# Shaping a minibinder for a bacterial hydrogenase maturation protease

The target is a bacterial hydrogenase maturation protease: MIKRALKPSAARVLVIGFGNPGRRDDGLGPAAAERLRSRRLRGVSTDADYQLNIEDALAVSRHDVVVFVDAARNLRKPYAFTPVRAAAALPPMSHTLGPEAVLAVAAELYGRTPEAWLLAIRGHRWTLGEGLSDKAEKNLALALGFLGTFLKEVRP

The starting design is a 66-residue minibinder: SEEETLKKMREGLAELVELAFNAREAVKKGPSDELIEIGFAATKAGKELAEKVVALDKKIKREAAQ

The predicted pose of the binder on its target:
Amino acid sequence: MIKRALKPSAARVLVIGFGNPGRRDDGLGPAAAERLRSRRLRGVSTDADYQLNIEDALAVSRHDVVVFVDAARNLRKPYAFTPVRAAAALPPMSHTLGPEAVLAVAAELYGRTPEAWLLAIRGHRWTLGEGLSDKAEKNLALALGFLGTFLKEVRP
Amino acid sequence: SEEETLKKMREGLAELVELAFNAREAVKKGPSDELIEIGFAATKAGKELAEKVVALDKKIKREAAQ
Repeated sequence: MIKRALKPSAARVLVIGFGNPGRRDDGLGPAAAERLRSRRLRGVSTDADYQLNIEDALAVSRHDVVVFVDAARNLRKPYAFTPVRAAAALPPMSHTLGPEAVLAVAAELYGRTPEAWLLAIRGHRWTLGEGLSDKAEKNLALALGFLGTFLKEVRP
Repeated sequence: SEEETLKKMREGLAELVELAFNAREAVKKGPSDELIEIGFAATKAGKELAEKVVALDKKIKREAAQ
């Protein structure tokens, strides 16, 4: 059972999927965000991008709940859903930013961070090319089913 | 002071982050080469300033630890 802090019934939610659709299952994050976007869920904003960027710190600072969605290489379950906390210190900005770094920038610049989660979805194919593997498609469907339930609990 | 400089750099960084965000949102409403270029430039400048923020913060903390 996943424990989360109590939130107002009108919580603003952001779902950010990131990864490279040109590397097969590394496209799971953007795919999740795009499929969720098509549902037009009230109170839920979606974003999809190749990678997290420093400007995502502003986006996350403006929401009550944030779900980061990424592919996972070494997960044995179809997906995992874990809390994310801001990193204690800002990393060198020449590196690709992870969710913890984006939250740290938000805390540093705006003095606030949302309740944040990582939805890691198991990928199976990582070679150059577009399109999710059949196994990744199955994992994505399971992850989106879970996410839909979670979002109903966060939003009225 | 170096602390005041760091504060001003953080303020400038927040402005660059907002510019990059606003350009990205504007592109969603109507893509243009100019908006895309503004967004890219703001993100790049923001990352460069962020590196200076990190470097100065480390310097201040190193000197405070003596």

Every structure and binding outcome here comes from computation rather than measurement.

## 1. Alanine 20 to leucine

What's the verdict on changing the binder's alanine 20 to leucine? Unfavorable, with much weaker predicted binding.

In the parent sequence, meaning the best design so far, Ala20 sits on helix 1 against target Glu55. With leucine, the binder has no reliable placement, suggesting that this spot lacks room for a large, branched side chain.

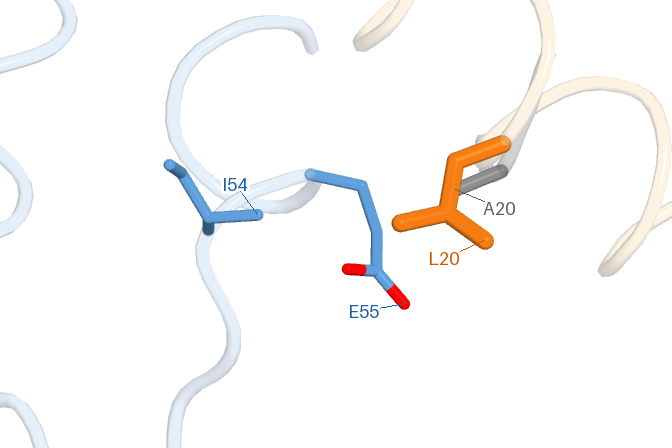
Alanine 20 (old side chain, gray) to leucine (new, orange), with target Ile54 and Glu55 in blue. Here and below, any dashes link polar atoms that lie close in one sampled model; the text counts only contacts that most of the models share.

## 2. Phenylalanine 21 to lysine

If phenylalanine 21 to lysine is the only change, does predicted binding stay the same? No, it decreases.

The Phe21 ring on helix 1 covers target Leu58 and Ala59. In the mutant the binder shifts, and Lys21 lies against target Glu108, hydrogen bonding to it through its own backbone. Binder Arg10, Ala14 and Glu18 also lose packing. A charged side chain is probably a poor match for the nonpolar patch.

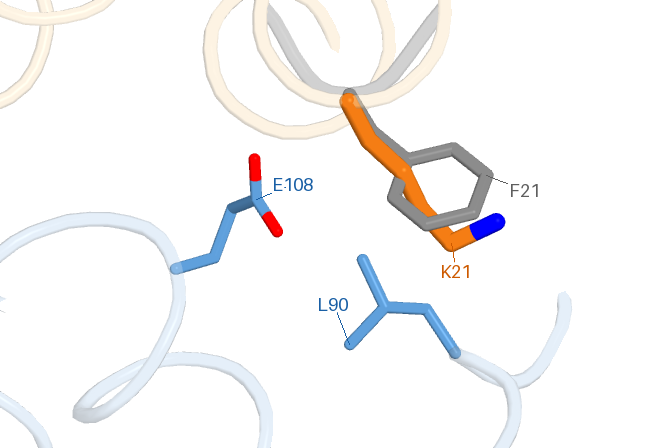
Phenylalanine 21 to lysine, with target Leu90 and Glu108 and the old binder overlaid on the new pose.

## 3. Leucine 13 to isoleucine

Is it true that leucine 13 to isoleucine leaves predicted binding about equal? No, the mutant is predicted to bind worse.

Leu13 on helix 1 rests on target Leu109. Isoleucine meets target Ile54 instead, while binder Ala14 loses target Leu109 and binder Phe21 loses target Ala59. The two side chains are equal in size but branch differently, so shape seems to matter here.

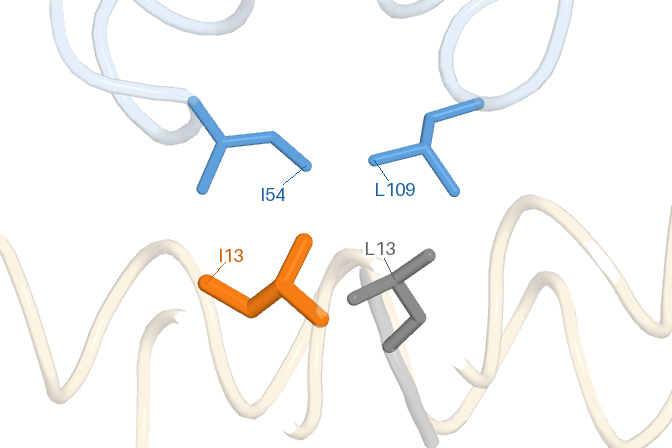
Leucine 13 to isoleucine, with target Ile54 and Leu109.

## 4. Positions 13, 20 and 51

What's the verdict on leucine 13 to lysine, alanine 20 to leucine and glutamate 51 to arginine together? Strongly detrimental to predicted binding.

The original residues touch target Leu109, Glu55 and Met93, respectively, and Glu51 on helix 2 also hydrogen bonds to the backbone of target Ser94. The mutant yields no trustworthy complex. Leu20 does that alone, so the effects of the other substitutions remain hidden.

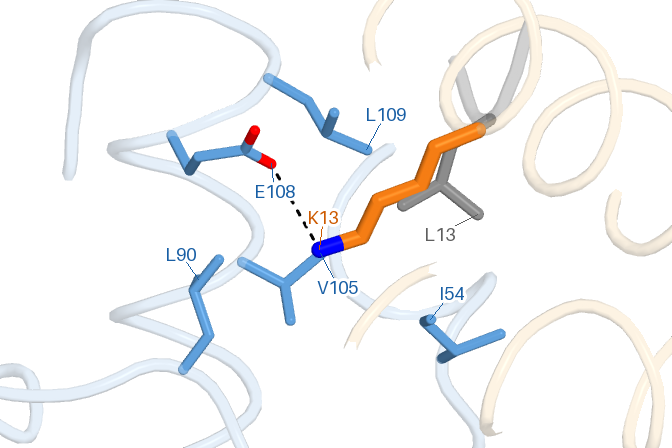
Leucine 13 to lysine, with target Ile54, Leu90, Val105, Glu108 and Leu109.

## 5. Positions 14, 21 and 47

Do alanine 14 to serine, phenylalanine 21 to glycine and lysine 47 to methionine raise predicted binding? They don't; they lower it sharply.

The binder docks differently. Ser14 gives up alanine's contact with target Leu109 and only grazes target Ile54. Gly21, with no ring to cover target Leu58 and Ala59, makes a backbone hydrogen bond to target Glu108. On helix 2, Lys47 merely skims target Gln51, Asn53 and Met93, whereas Met47 settles on target Leu109 and Tyr110. The missing ring is a plausible cause, though it is not isolated.

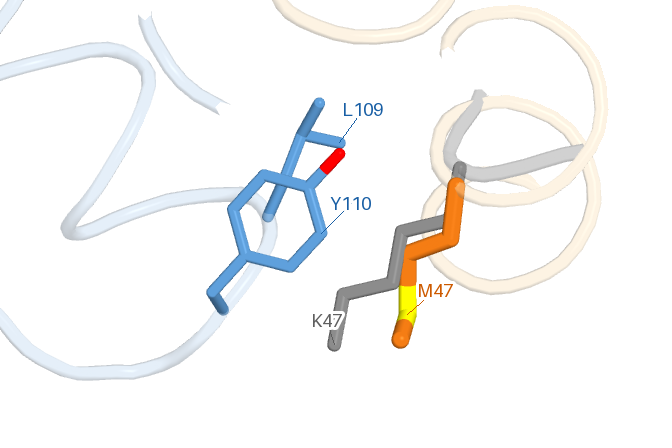
Lysine 47 to methionine, with target Leu109 and Tyr110 and the old binder overlaid on the new pose.

## 6. Valine 17 to isoleucine

What's the binding verdict on valine 17 to isoleucine? Favorable, with stronger predicted binding.

Both side chains reach from helix 1 to target Ile54 and Glu55. Elsewhere, binder Lys47 gains contact with target Ile54 and a hydrogen bond to the target's Met93 backbone, and binder Arg10 moves its packing from target Glu108 to Leu109. Binder Ala14 and Glu18 lose packing. The extra carbon may subtly reseat the helices, and Ile17 joins the parent sequence.

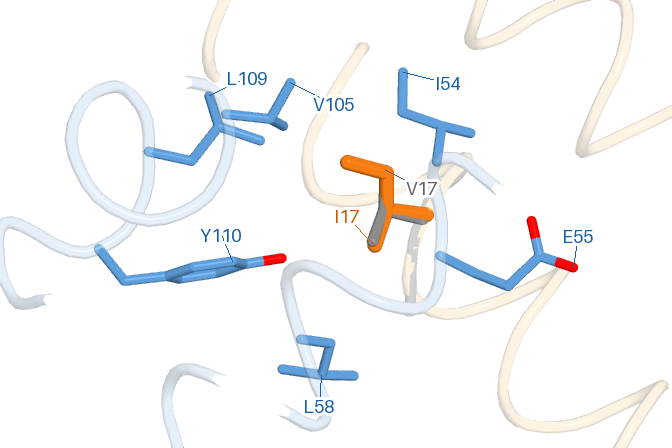
Valine 17 to isoleucine, with target Ile54, Glu55, Leu58, Val105, Leu109 and Tyr110.

## 7. Positions 10, 14 and 51

With arginine 10 to leucine, alanine 14 to leucine and glutamate 51 to aspartate, does predicted binding stay the same? No, it falls steeply.

Arg10 on helix 1 forms a salt bridge with target Glu108 and leans on target Leu109, which binder Ala14 just brushes. Binder Glu51 touches target Met93. The mutant cannot be placed with confidence. Losing the charge pair or crowding position 14 could contribute, but the three substitutions cannot be separated.

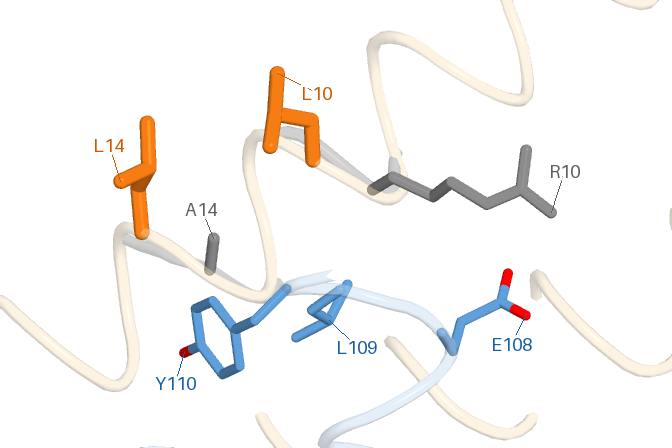
Alanine 14 and arginine 10 to leucine, overlaid on the earlier pose, with target Glu108, Leu109 and Tyr110.

## 8. Positions 13, 20 and 51

Is it true that leucine 13 to arginine, alanine 20 to leucine and glutamate 51 to arginine leave predicted binding about equal? No, it is far worse.

The parent's contacts with target Leu109, Glu55 and Met93 give way to a different arrangement. Arg13 hydrogen bonds to the backbone of target Glu153, Leu20 meets target Thr149, and Arg51 finds no consistent partner. These new contacts probably reflect a binder that no longer fits its original site.

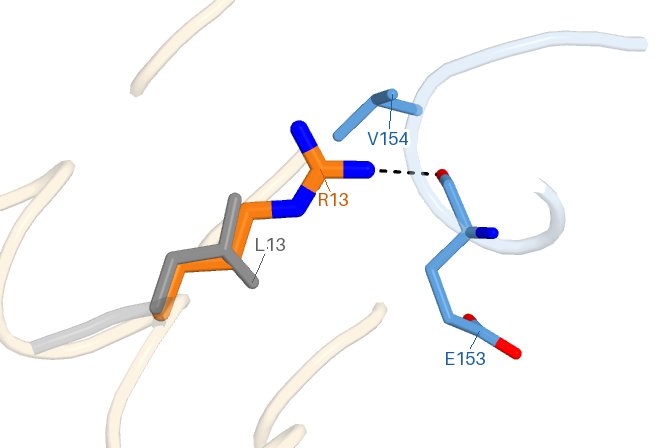
Leucine 13 to arginine, with target Glu153 and Val154 and the old binder overlaid on the new pose.

## 9. Isoleucine 17 to methionine

What's the verdict on isoleucine 17 to methionine? Highly detrimental, by prediction.

Ile17 touches target Ile54 and Glu55, while methionine stretches across target Ile54, Val105, Glu108 and Leu109. The binder shifts, and its Lys47 loses both packing and the hydrogen bond at target Met93. The longer side chain appears to gain its contacts at the expense of helix 2.

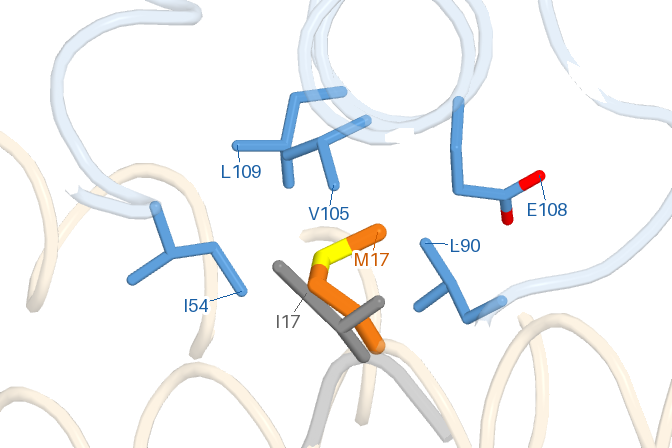
Isoleucine 17 to methionine, with target Ile54, Val105, Glu108 and Leu109 and the old binder overlaid on the new pose.

## 10. Arginine 24 to lysine

Does arginine 24 to lysine raise predicted binding? It doesn't; the prediction is about flat.

Arg24 on helix 1 forms salt bridges with target Asp47, Asp49, Glu55 and Asp56. Lysine keeps only the Asp49 bridge, but binder Glu18 and Phe21 regain target Leu58 and Ala59, respectively. That packing may offset the loss, or a positive charge near this acidic cluster may suffice. The parent sequence keeps arginine.

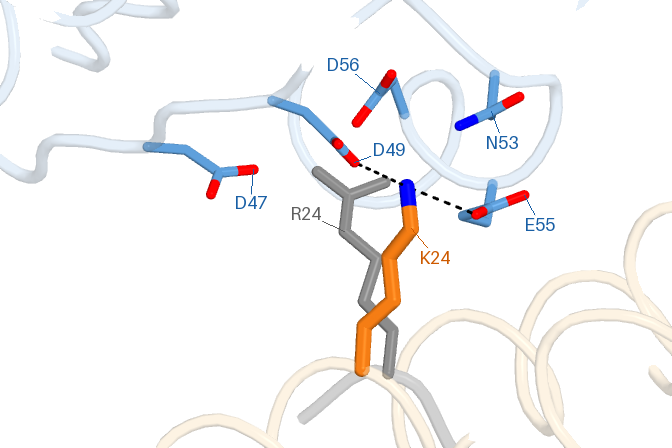
Arginine 24 to lysine, with target Asp47, Asp49, Asn53, Glu55 and Asp56.

## 11. Arginine 10 to phenylalanine

What's the binding verdict on arginine 10 to phenylalanine? Unfavorable, with far weaker predicted binding.

Arginine offers a charged tip to target Glu108 and a hydrocarbon stem to target Leu109. Phenylalanine can supply only nonpolar surface, and no dependable pose emerges. The salt bridge is probably important, although the ring's bulk could also interfere.

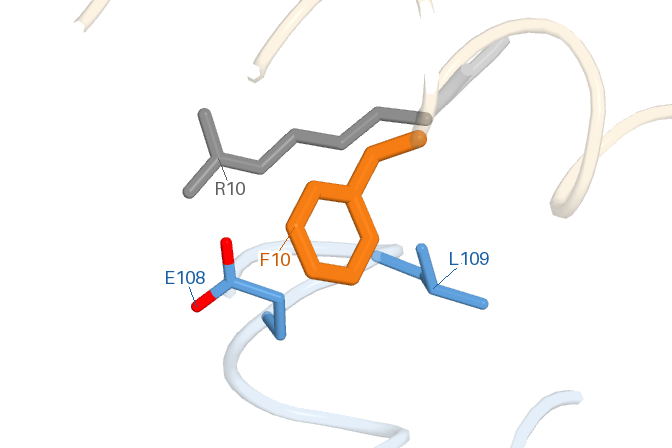
Arginine 10 to phenylalanine, with target Glu108 and Leu109.

## 12. Aspartate 57 to serine

If aspartate 57 to serine is the only change, does predicted binding stay the same? No, it increases.

Asp57 on helix 2 holds a negative charge close to target Glu108. Serine is neutral and hydrogen bonds to that glutamate, apparently turning repulsion into attraction. Binder Lys47 trades target Ile54 for Leu97, binder Ala50 picks up Ile54, and binder Thr43 and Glu51 lose some packing. Ser57 joins Ile17 in the parent sequence.

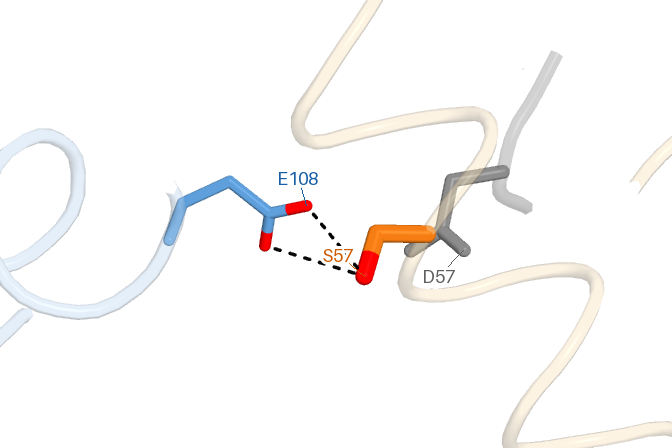
Aspartate 57 to serine, with target Glu108.

## 13. Leucine 13 to phenylalanine

Is it true that leucine 13 to phenylalanine leaves predicted binding about equal? No, the mutant is predicted to bind far worse.

Leu13 still rests on target Leu109, whereas the mutant has no convincing placement. Together with the isoleucine result, this suggests that being hydrophobic is not enough, and that the space suits leucine's size and shape.

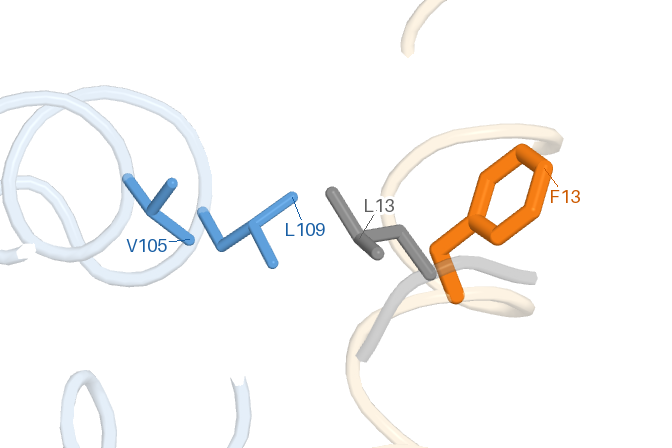
Leucine 13 to phenylalanine, with target Val105 and Leu109.

## 14. Positions 21, 43 and 47

What's the verdict on phenylalanine 21 to tryptophan, threonine 43 to lysine and lysine 47 to glutamine? Roughly neutral for predicted binding.

Trp21 keeps target Leu58 and adds Glu55 and Ala59. On helix 2, Lys43 replaces threonine's hydrogen bond to target Glu55 with a salt bridge. Gln47 preserves lysine's hydrogen bonds to the backbone of target Met93 and His95, though not its packing against Met93. Binder Lys28 loses its salt bridge to target Asp47, and binder Ala50 leaves target Ile54. Gains and losses may cancel, and none of the substitutions is kept.

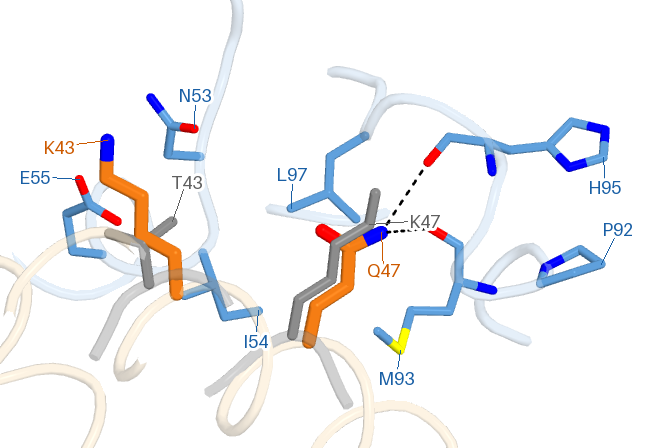
Lysine 47 to glutamine and threonine 43 to lysine, with target Asn53, Glu55, Met93, His95 and Leu97.

## 15. Positions 17, 43 and 51

Do isoleucine 17 to valine, threonine 43 to serine and glutamate 51 to isoleucine raise predicted binding? They do.

Glu51 hardly reaches the target loop from Leu90 to Met93, but Ile51 nestles against its nonpolar Leu90, Pro92 and Met93. Val17 keeps target Ile54 and Leu58 and exchanges Glu55 for Leu109. Ser43 drops target Asn53 but retains the hydrogen bond to Glu55. Binder Ala14 and Phe21 regain packing, while binder Arg24 loses its bridge to target Glu55.

A better hydrophobic match to the loop is plausible, but no single substitution can be credited. All three enter the parent sequence.

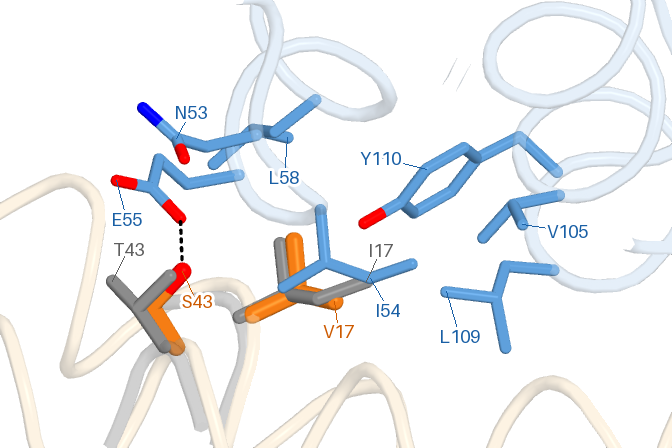
Isoleucine 17 to valine and threonine 43 to serine, with target Asn53, Ile54, Glu55, Leu58 and Leu109.

## 16. Positions 10, 13 and 51

What's the binding verdict on arginine 10 to asparagine, leucine 13 to phenylalanine and isoleucine 51 to tyrosine? Unfavorable, with much weaker predicted binding.

The mutant replaces the residues engaging target Glu108, Leu109 and the Leu90 to Met93 loop, and gives no reliable complex. Phe13 alone has the same effect, so this says little about Asn10 or Tyr51.

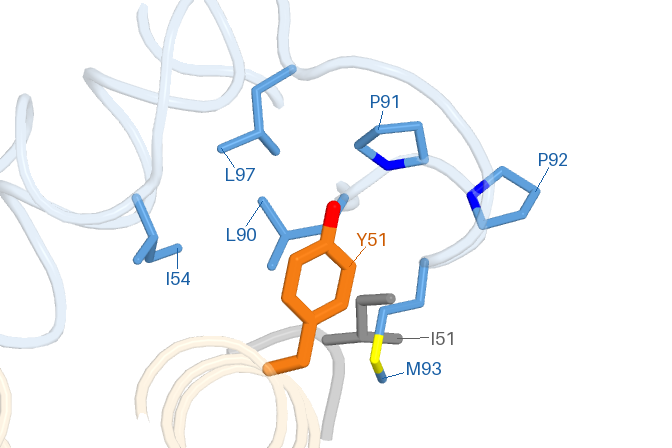
Isoleucine 51 to tyrosine, with target Ile54, Leu90, Pro91, Pro92, Met93 and Leu97.

## What this target wants

The best design is mutant 15: SEEETLKKMREGLAELVELAFNAREAVKKGPSDELIEIGFAASKAGKELAIKVVALSKKIKREAAQ

It is predicted to bind far better than the start, with a confidently modelled interface. It carries Ser43, Ile51 and Ser57, with position 17 back at valine.

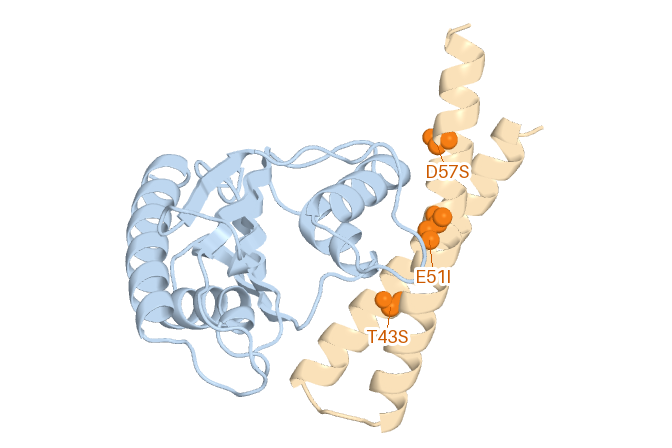
The final complex, with the target in pale blue, the binder in pale orange and side chains that differ from the start as orange spheres.

On binder helix 1, the predictions favor a closely fitted nonpolar stripe over target Ile54, Leu58, Ala59 and Leu109: leucine at 13, valine or isoleucine at 17 and an aromatic ring at 21, with a small alanine at 20 beside target Glu55. Positive charges flank it, with Arg10 facing target Glu108 and arginine or lysine at 24 facing the acidic cluster.

On helix 2, they favor neutral serine at 57 beside target Glu108. Combined substitutions also support a hydrogen bond donor at 43 for target Glu55, another at 47 for the target's loop backbone, and isoleucine at 51 for that loop's nonpolar side chains.

They disfavor extra bulk at binder positions 13 and 20, altered branching at 13, a long side chain at 17, losing the ring at 21 or the charge at 10, and placing an acid next to target Glu108.